# Minibinder mutations against a Ysc84 actin-binding domain-containing protein

The target is a Ysc84 actin-binding domain-containing protein from Alphaproteobacteria.

Target sequence: MANSKRTPIDGFYTAYFSGMAGNSIGMFVFKEGVVVGADAGGGRYDGEYALTDDGKYIEAKIHFTLTMGSQSITGLSADVEPLGVDVPLRLPVEFNRTDVHRIETPLGPINAKFDKIRSA

Starting binder sequence: MRRITAAELRAYRRFAERFIERLASGSPRADLYAPFVEFEGALPDEPRRRRFVEGRAEWIDRLEAALRR

All structures and effects on binding here are computed predictions, presumably reasonable guesses, and none has been measured.

## Trial 1: Ala16Phe and Ile20Met

Together, Ala16Phe and Ile20Met in the binder's first helix are expected to reduce affinity sharply. In the starting design, Ala16 rests against target Thr14 and Ile117, and Ile20 against target Phe12, Met27, Ile117 and Arg118. The mutant cannot be placed reliably on the target. A phenyl ring may overcrowd the space alanine fills, but neither mutation is tested alone.

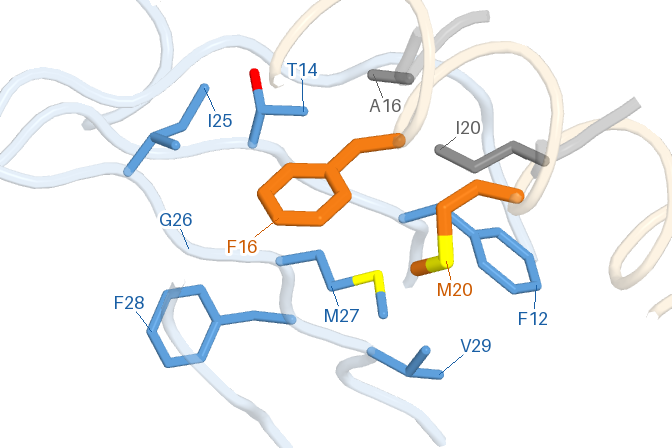
Ala16Phe and Ile20Met near target Phe12, Thr14 and Met27, with old side chains gray, new ones orange and target residues blue. Each close-up shows one of several predicted models, with close polar atoms joined by dashes; the text counts only contacts that most of the models share.

## Trial 2: Arg3Met and Arg13Met

Arg3Met with Arg13Met is expected to reduce affinity relative to the starting design. In the binder's opening loop, Met3 lies against target Asn23, which Arg3 only grazes. In the first helix, Arg13 forms a salt bridge with target Asp115 and touches Ile117, whereas neutral Met13 merely rests on Asp115. The lost charge pair is a plausible cause.

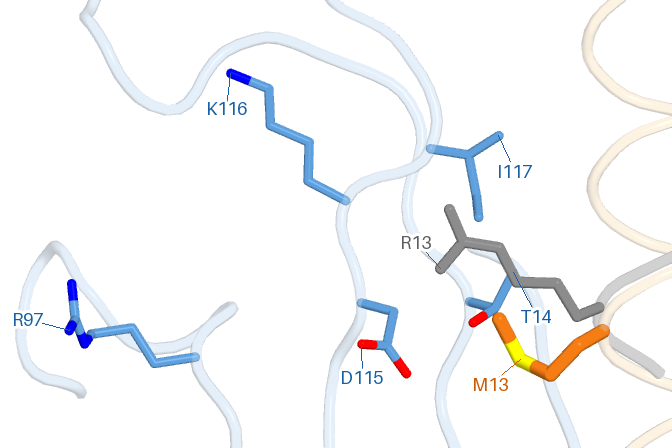
Arg13Met beside target Asp115 and Ile117.

## Trial 3: Ala24Glu

Ala24Glu, in the first helix, is expected to enhance affinity. Ala24 already touches target Arg118, and glutamate keeps that contact while adding a salt bridge. The charge pairing probably outweighs binder Ile20's lost contacts with target Met27 and Ile117. This becomes the best design so far.

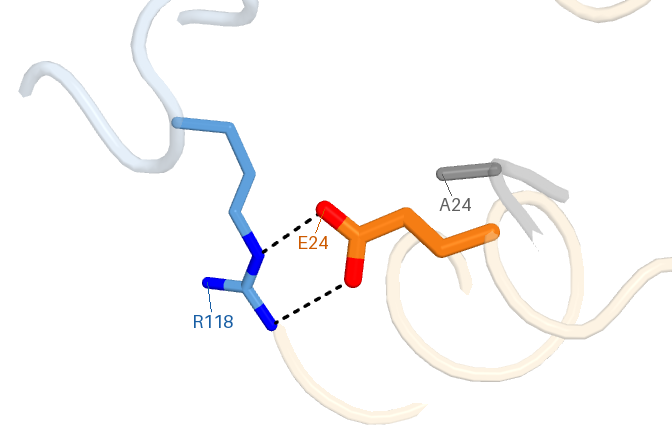
Ala24Glu next to target Arg118.

## Trial 4: Arg2Gln and Arg62Ala

Combining Arg2Gln and Arg62Ala is expected to reduce affinity greatly against the best design so far. Arg62, in the third helix, lies against target Val36 and Arg44, hydrogen-bonds to the backbone of Gly37 and Tyr45, and forms a salt bridge with Asp46. Alanine hardly reaches this site, which likely explains the drop. In the opening loop, Gln2 gains a backbone hydrogen bond with target Asn23.

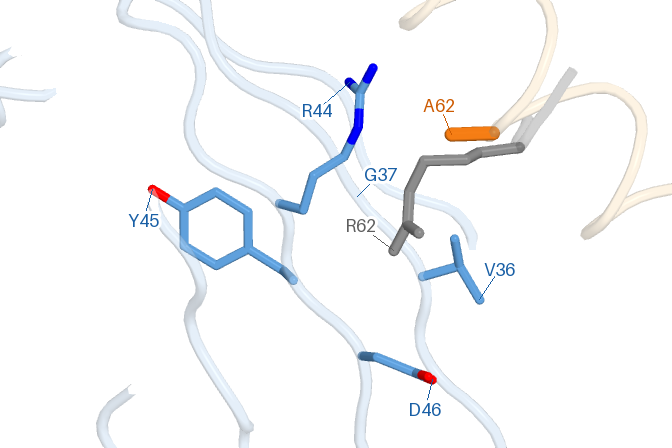
Arg62Ala among target Val36, Gly37, Arg44, Tyr45 and Asp46.

## Trial 5: Tyr12Ile and Arg48Gln

Tyr12Ile plus Arg48Gln is expected to leave affinity about the same, and the pair is not kept. In the first helix, Tyr12 contacts target Tyr16 and Ile25, while Ile12 contacts Thr14 and Ile25. In the third helix, Gln48 loses Arg48's hydrogen bond to the backbone of target Asn23. Either both mutations are tolerated or their effects cancel.

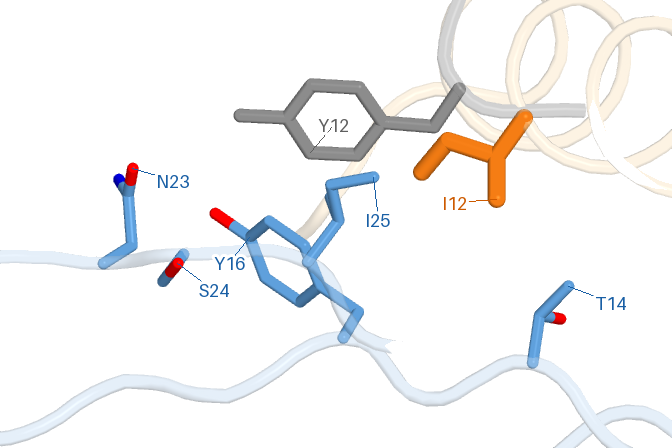
Tyr12Ile near target Thr14, Tyr16 and Ile25.

## Trial 6: Phe19Gln and Arg62Ile

With Phe19Gln and Arg62Ile, affinity is expected to fall steeply. Phe19, in the first helix, covers target Met27, but polar Gln19 finds no lasting partner. Ile62 keeps contact with target Val36 yet cannot supply arginine's hydrogen bonds or salt bridge. The binder also shifts on the target, and either loss could contribute.

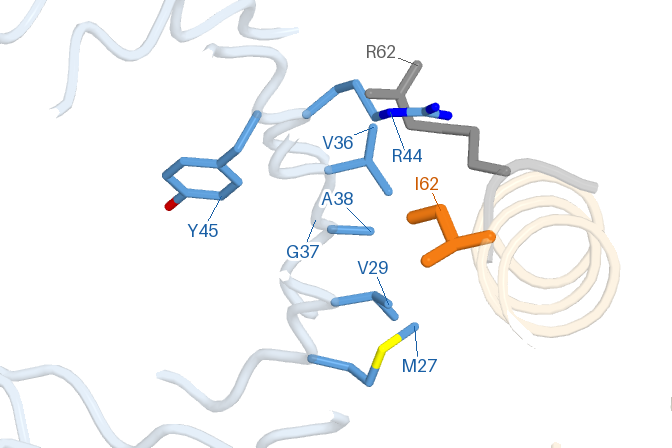
Arg62Ile near target Val36, Gly37, Arg44 and Tyr45.

## Trial 7: Leu9Glu

Leu9Glu, in the first helix, is expected to reduce affinity substantially. Leu9 has no stable target contact. Glu9 settles against target Tyr16 without forming a salt bridge, and the binder moves, parting its Tyr12 from target Tyr16 and its Phe39 from target Ile25. An unpaired charge and disturbed packing may account for the result.

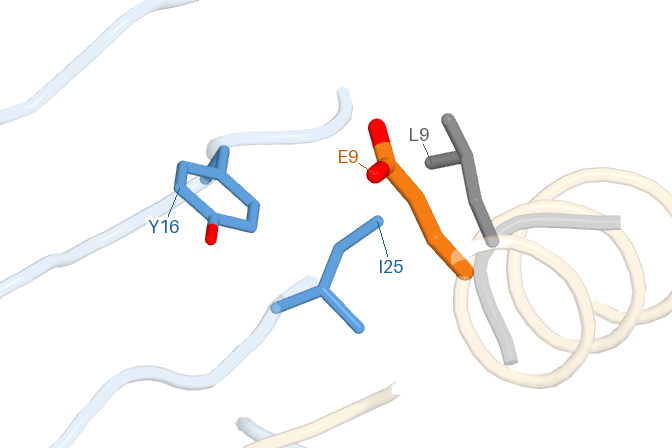
Leu9Glu near target Tyr16 and Ile25, with the old binder overlaid on the new pose.

## Trial 8: Arg2Gln and Phe15Ile

A large reduction in affinity is expected from Arg2Gln with Phe15Ile. Gln2 hydrogen-bonds to target Asn23, which Arg2 only brushes. In the first helix, Phe15 lies against target Met27, whereas the shorter isoleucine scarcely reaches it. Aromatic rings pair well with methionine, so that loss may matter, although binder Phe36 now touches Met27 and Gln2 could share the responsibility.

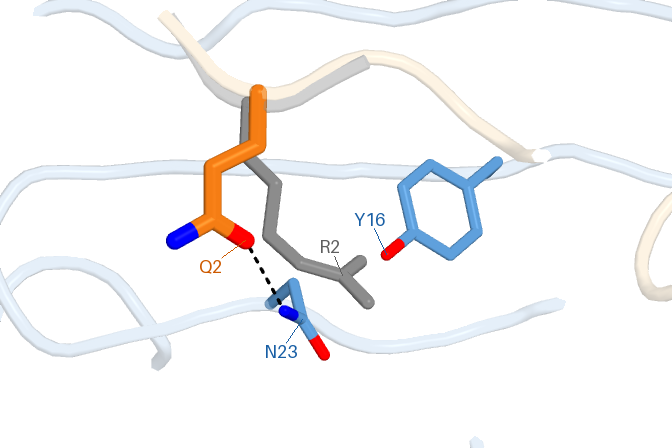
Arg2Gln near target Tyr16 and Asn23, with the old binder overlaid on the new pose.

## Trial 9: Leu9Glu and Leu23Ile

Leu9Glu together with Leu23Ile is expected to enhance affinity, and both are carried into the best design so far. Where Leu9 has no partner, Glu9 now forms a salt bridge with target Lys113. Position 23, also in the first helix, makes no lasting target contact as either residue.

Only Ile23 separates this design from that of trial 7, so it evidently changes how Glu9 is accommodated. It may adjust the binder's internal packing, but the contacts do not show how.

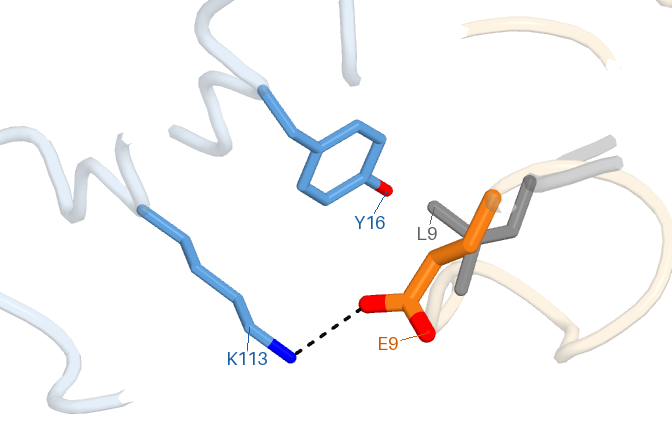
Leu9Glu with target Tyr16 and Lys113.

## Trial 10: Glu21Leu

Affinity is expected to decrease with Glu21Leu in the first helix. Glu21 only skims target Arg118, and Leu21 has no persistent contact, so direct contacts explain little. Glutamate may provide longer-range attraction to the arginine, with which it forms a salt bridge in the starting design.

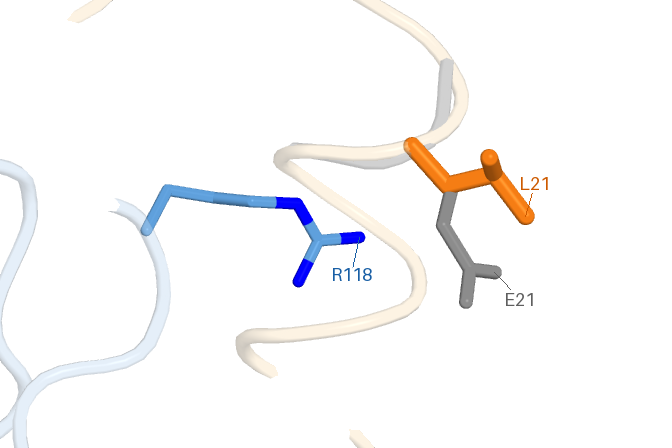
Glu21Leu near target Arg118.

## Trial 11: Glu24Asp and Trp59Phe

The pair Glu24Asp and Trp59Phe is expected to reduce affinity markedly. Asp24 retains the salt bridge with target Arg118. In the third helix, Trp59 contacts target Gly26, Ala38 and Asp39, while Phe59 contacts Met27, Val36, Gly37 and Ala38. The binder shifts and its Glu9 separates from target Lys113. Either the shorter acid or the repositioned ring could drive this movement.

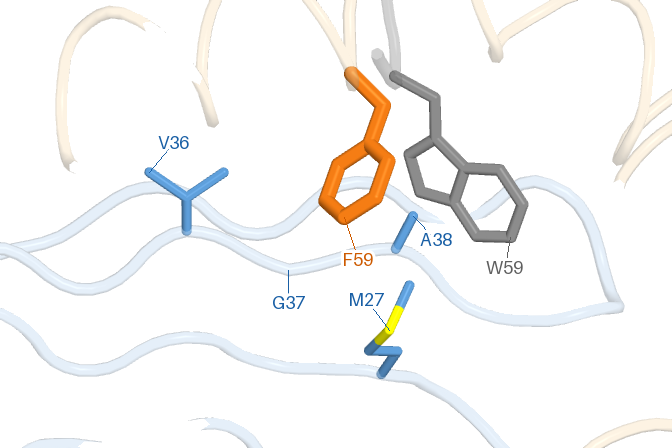
Trp59Phe near target Met27, Val36, Gly37 and Ala38, with the old binder overlaid on the new pose.

## Trial 12: Arg62Glu

Arg62Glu is expected to reduce affinity severely. Arg62's bonds to target Gly37, Tyr45 and Asp46 give way to a complex with no dependable predicted arrangement. Although target Arg44 is close, glutamate would face the like-charged Asp46 and cannot donate hydrogen bonds to backbone carbonyls, which probably makes it a poor fit.

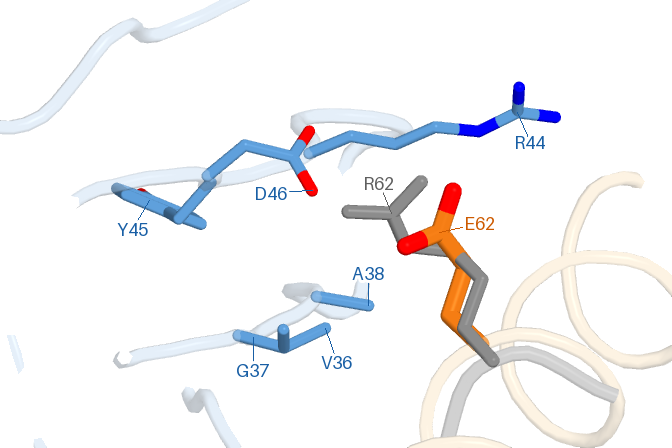
Arg62Glu among target Gly37, Arg44, Tyr45 and Asp46.

## Trial 13: Arg2Lys and Arg51Gly

Arg2Lys and Arg51Gly together are expected to bring a large loss of affinity. Position 2 touches the target only lightly with either residue. Arg51, in the third helix, lies against target Gly69 and hydrogen-bonds to its backbone, while Gly51 just grazes Gly42 and Ser70. Glycine removes that bond and may loosen the helix, making it the likelier cause.

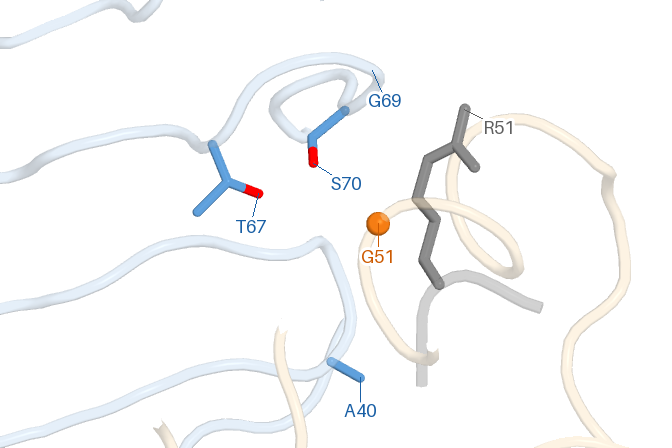
Arg51Gly near target Gly69 and Ser70.

## Trial 14: Arg2His and Glu58His

Introducing Arg2His and Glu58His is expected to reduce affinity considerably. His2 gains a backbone hydrogen bond with target Asn23. In the third helix, His58 touches target Ala38 and Arg44 and hydrogen-bonds to the Gly43 backbone, but lacks Glu58's salt bridge with Arg44. The new contacts may be a poor exchange for that charge pair.

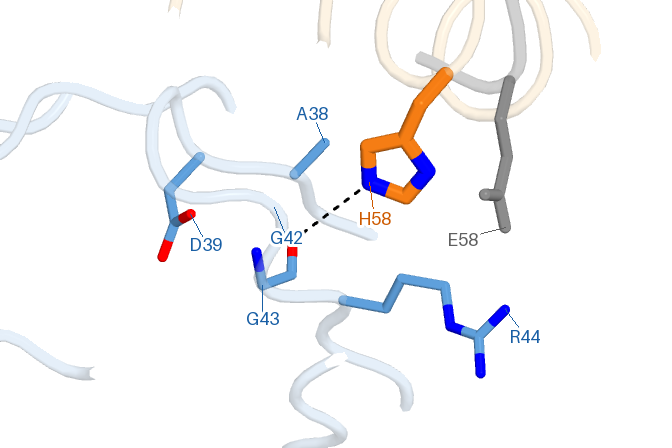
Glu58His beside target Ala38, Gly43 and Arg44.

## Trial 15: Met1Gln and Trp59Val

Met1Gln with Trp59Val is expected to enhance affinity, and both enter the best design so far. At the binder's N terminus, Met1 contacts target Ser18 and Gly19, whereas Gln1 only brushes Ala21 and Gly22. Val59 keeps just Ala38 of tryptophan's target partners.

Elsewhere, binder Ile4 gains contact with target Asn23, and binder Glu9 gains packing and a backbone hydrogen bond with target Tyr16. A compact residue at 59 may let the binder seat better, though neither mutation can be credited alone.

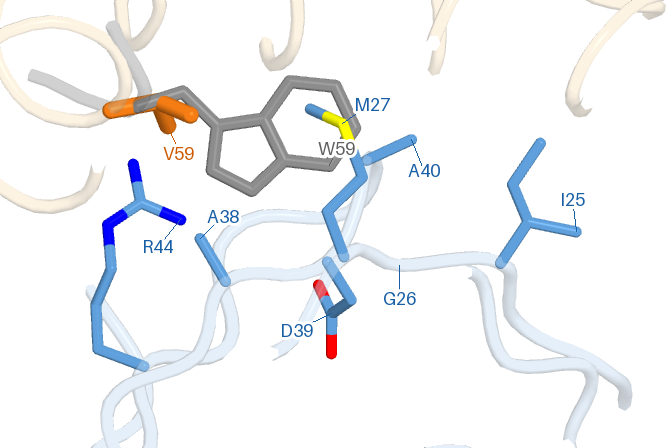
Trp59Val near target Gly26, Ala38 and Asp39.

## Trial 16: Arg62Met

A steep reduction in affinity is expected for Arg62Met. Methionine still touches target Arg44 but loses the bonds to Gly37, Tyr45 and Asp46, and binder Glu9 loses its salt bridge with target Lys113. A long side chain is apparently insufficient here without arginine's charged, hydrogen-donating tip.

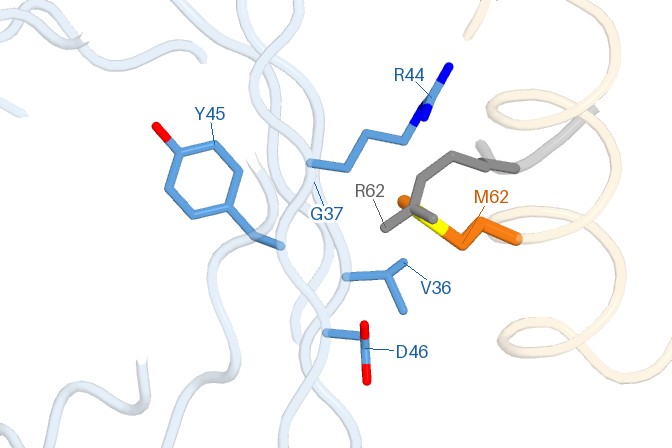
Arg62Met among target Gly37, Arg44, Tyr45 and Asp46.

## The resulting design

The best design overall comes from trial 15 and carries Met1Gln, Leu9Glu, Leu23Ile, Ala24Glu and Trp59Val. Its interface is confidently predicted, and it is expected to have much higher affinity than the starting design.

Final binder sequence: QRRITAAEERAYRRFAERFIERIESGSPRADLYAPFVEFEGALPDEPRRRRFVEGRAEVIDRLEAALRR

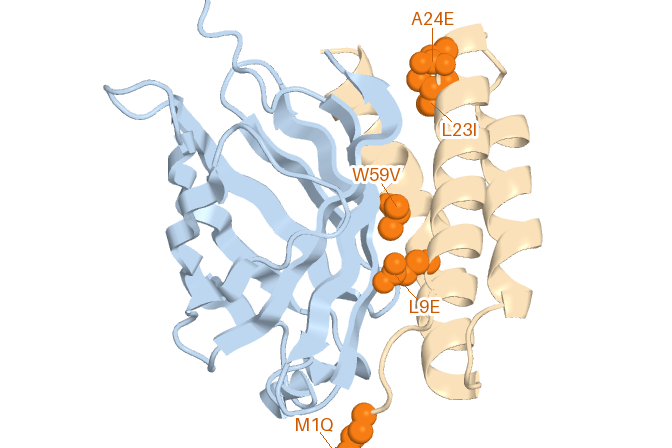
The final complex, with the target pale blue, the binder pale orange and the mutated side chains as orange spheres.

## What this target wants from a binder

The predictions most clearly favor arginine at binder position 62, reaching target Asp46 and the backbone of Gly37 and Tyr45. Glutamate and methionine each fare far worse alone, as do alanine and isoleucine in paired mutations.

They also favor complementary charges. Binder Glu24 pairs with target Arg118, with Glu21 nearby. Binder Glu9 pairs with target Lys113, but helps only in the designs that also have Ile23. Paired mutations suggest keeping binder Arg13 for target Asp115, Glu58 for target Arg44, and Arg51 near target Gly69.

Over target Phe12, Ile25, Met27 and Val29, the models favor nonpolar packing, supplied by binder Tyr12, Phe15, Ala16, Ile20, Phe39, Leu63 and Leu67. Position 12 appears to tolerate isoleucine, and valine suffices at 59 against target Ala38.

The predictions argue against removing the charge partners and, more tentatively, against bulk at 16, glycine at 51, and giving up phenylalanine at 15 or 19.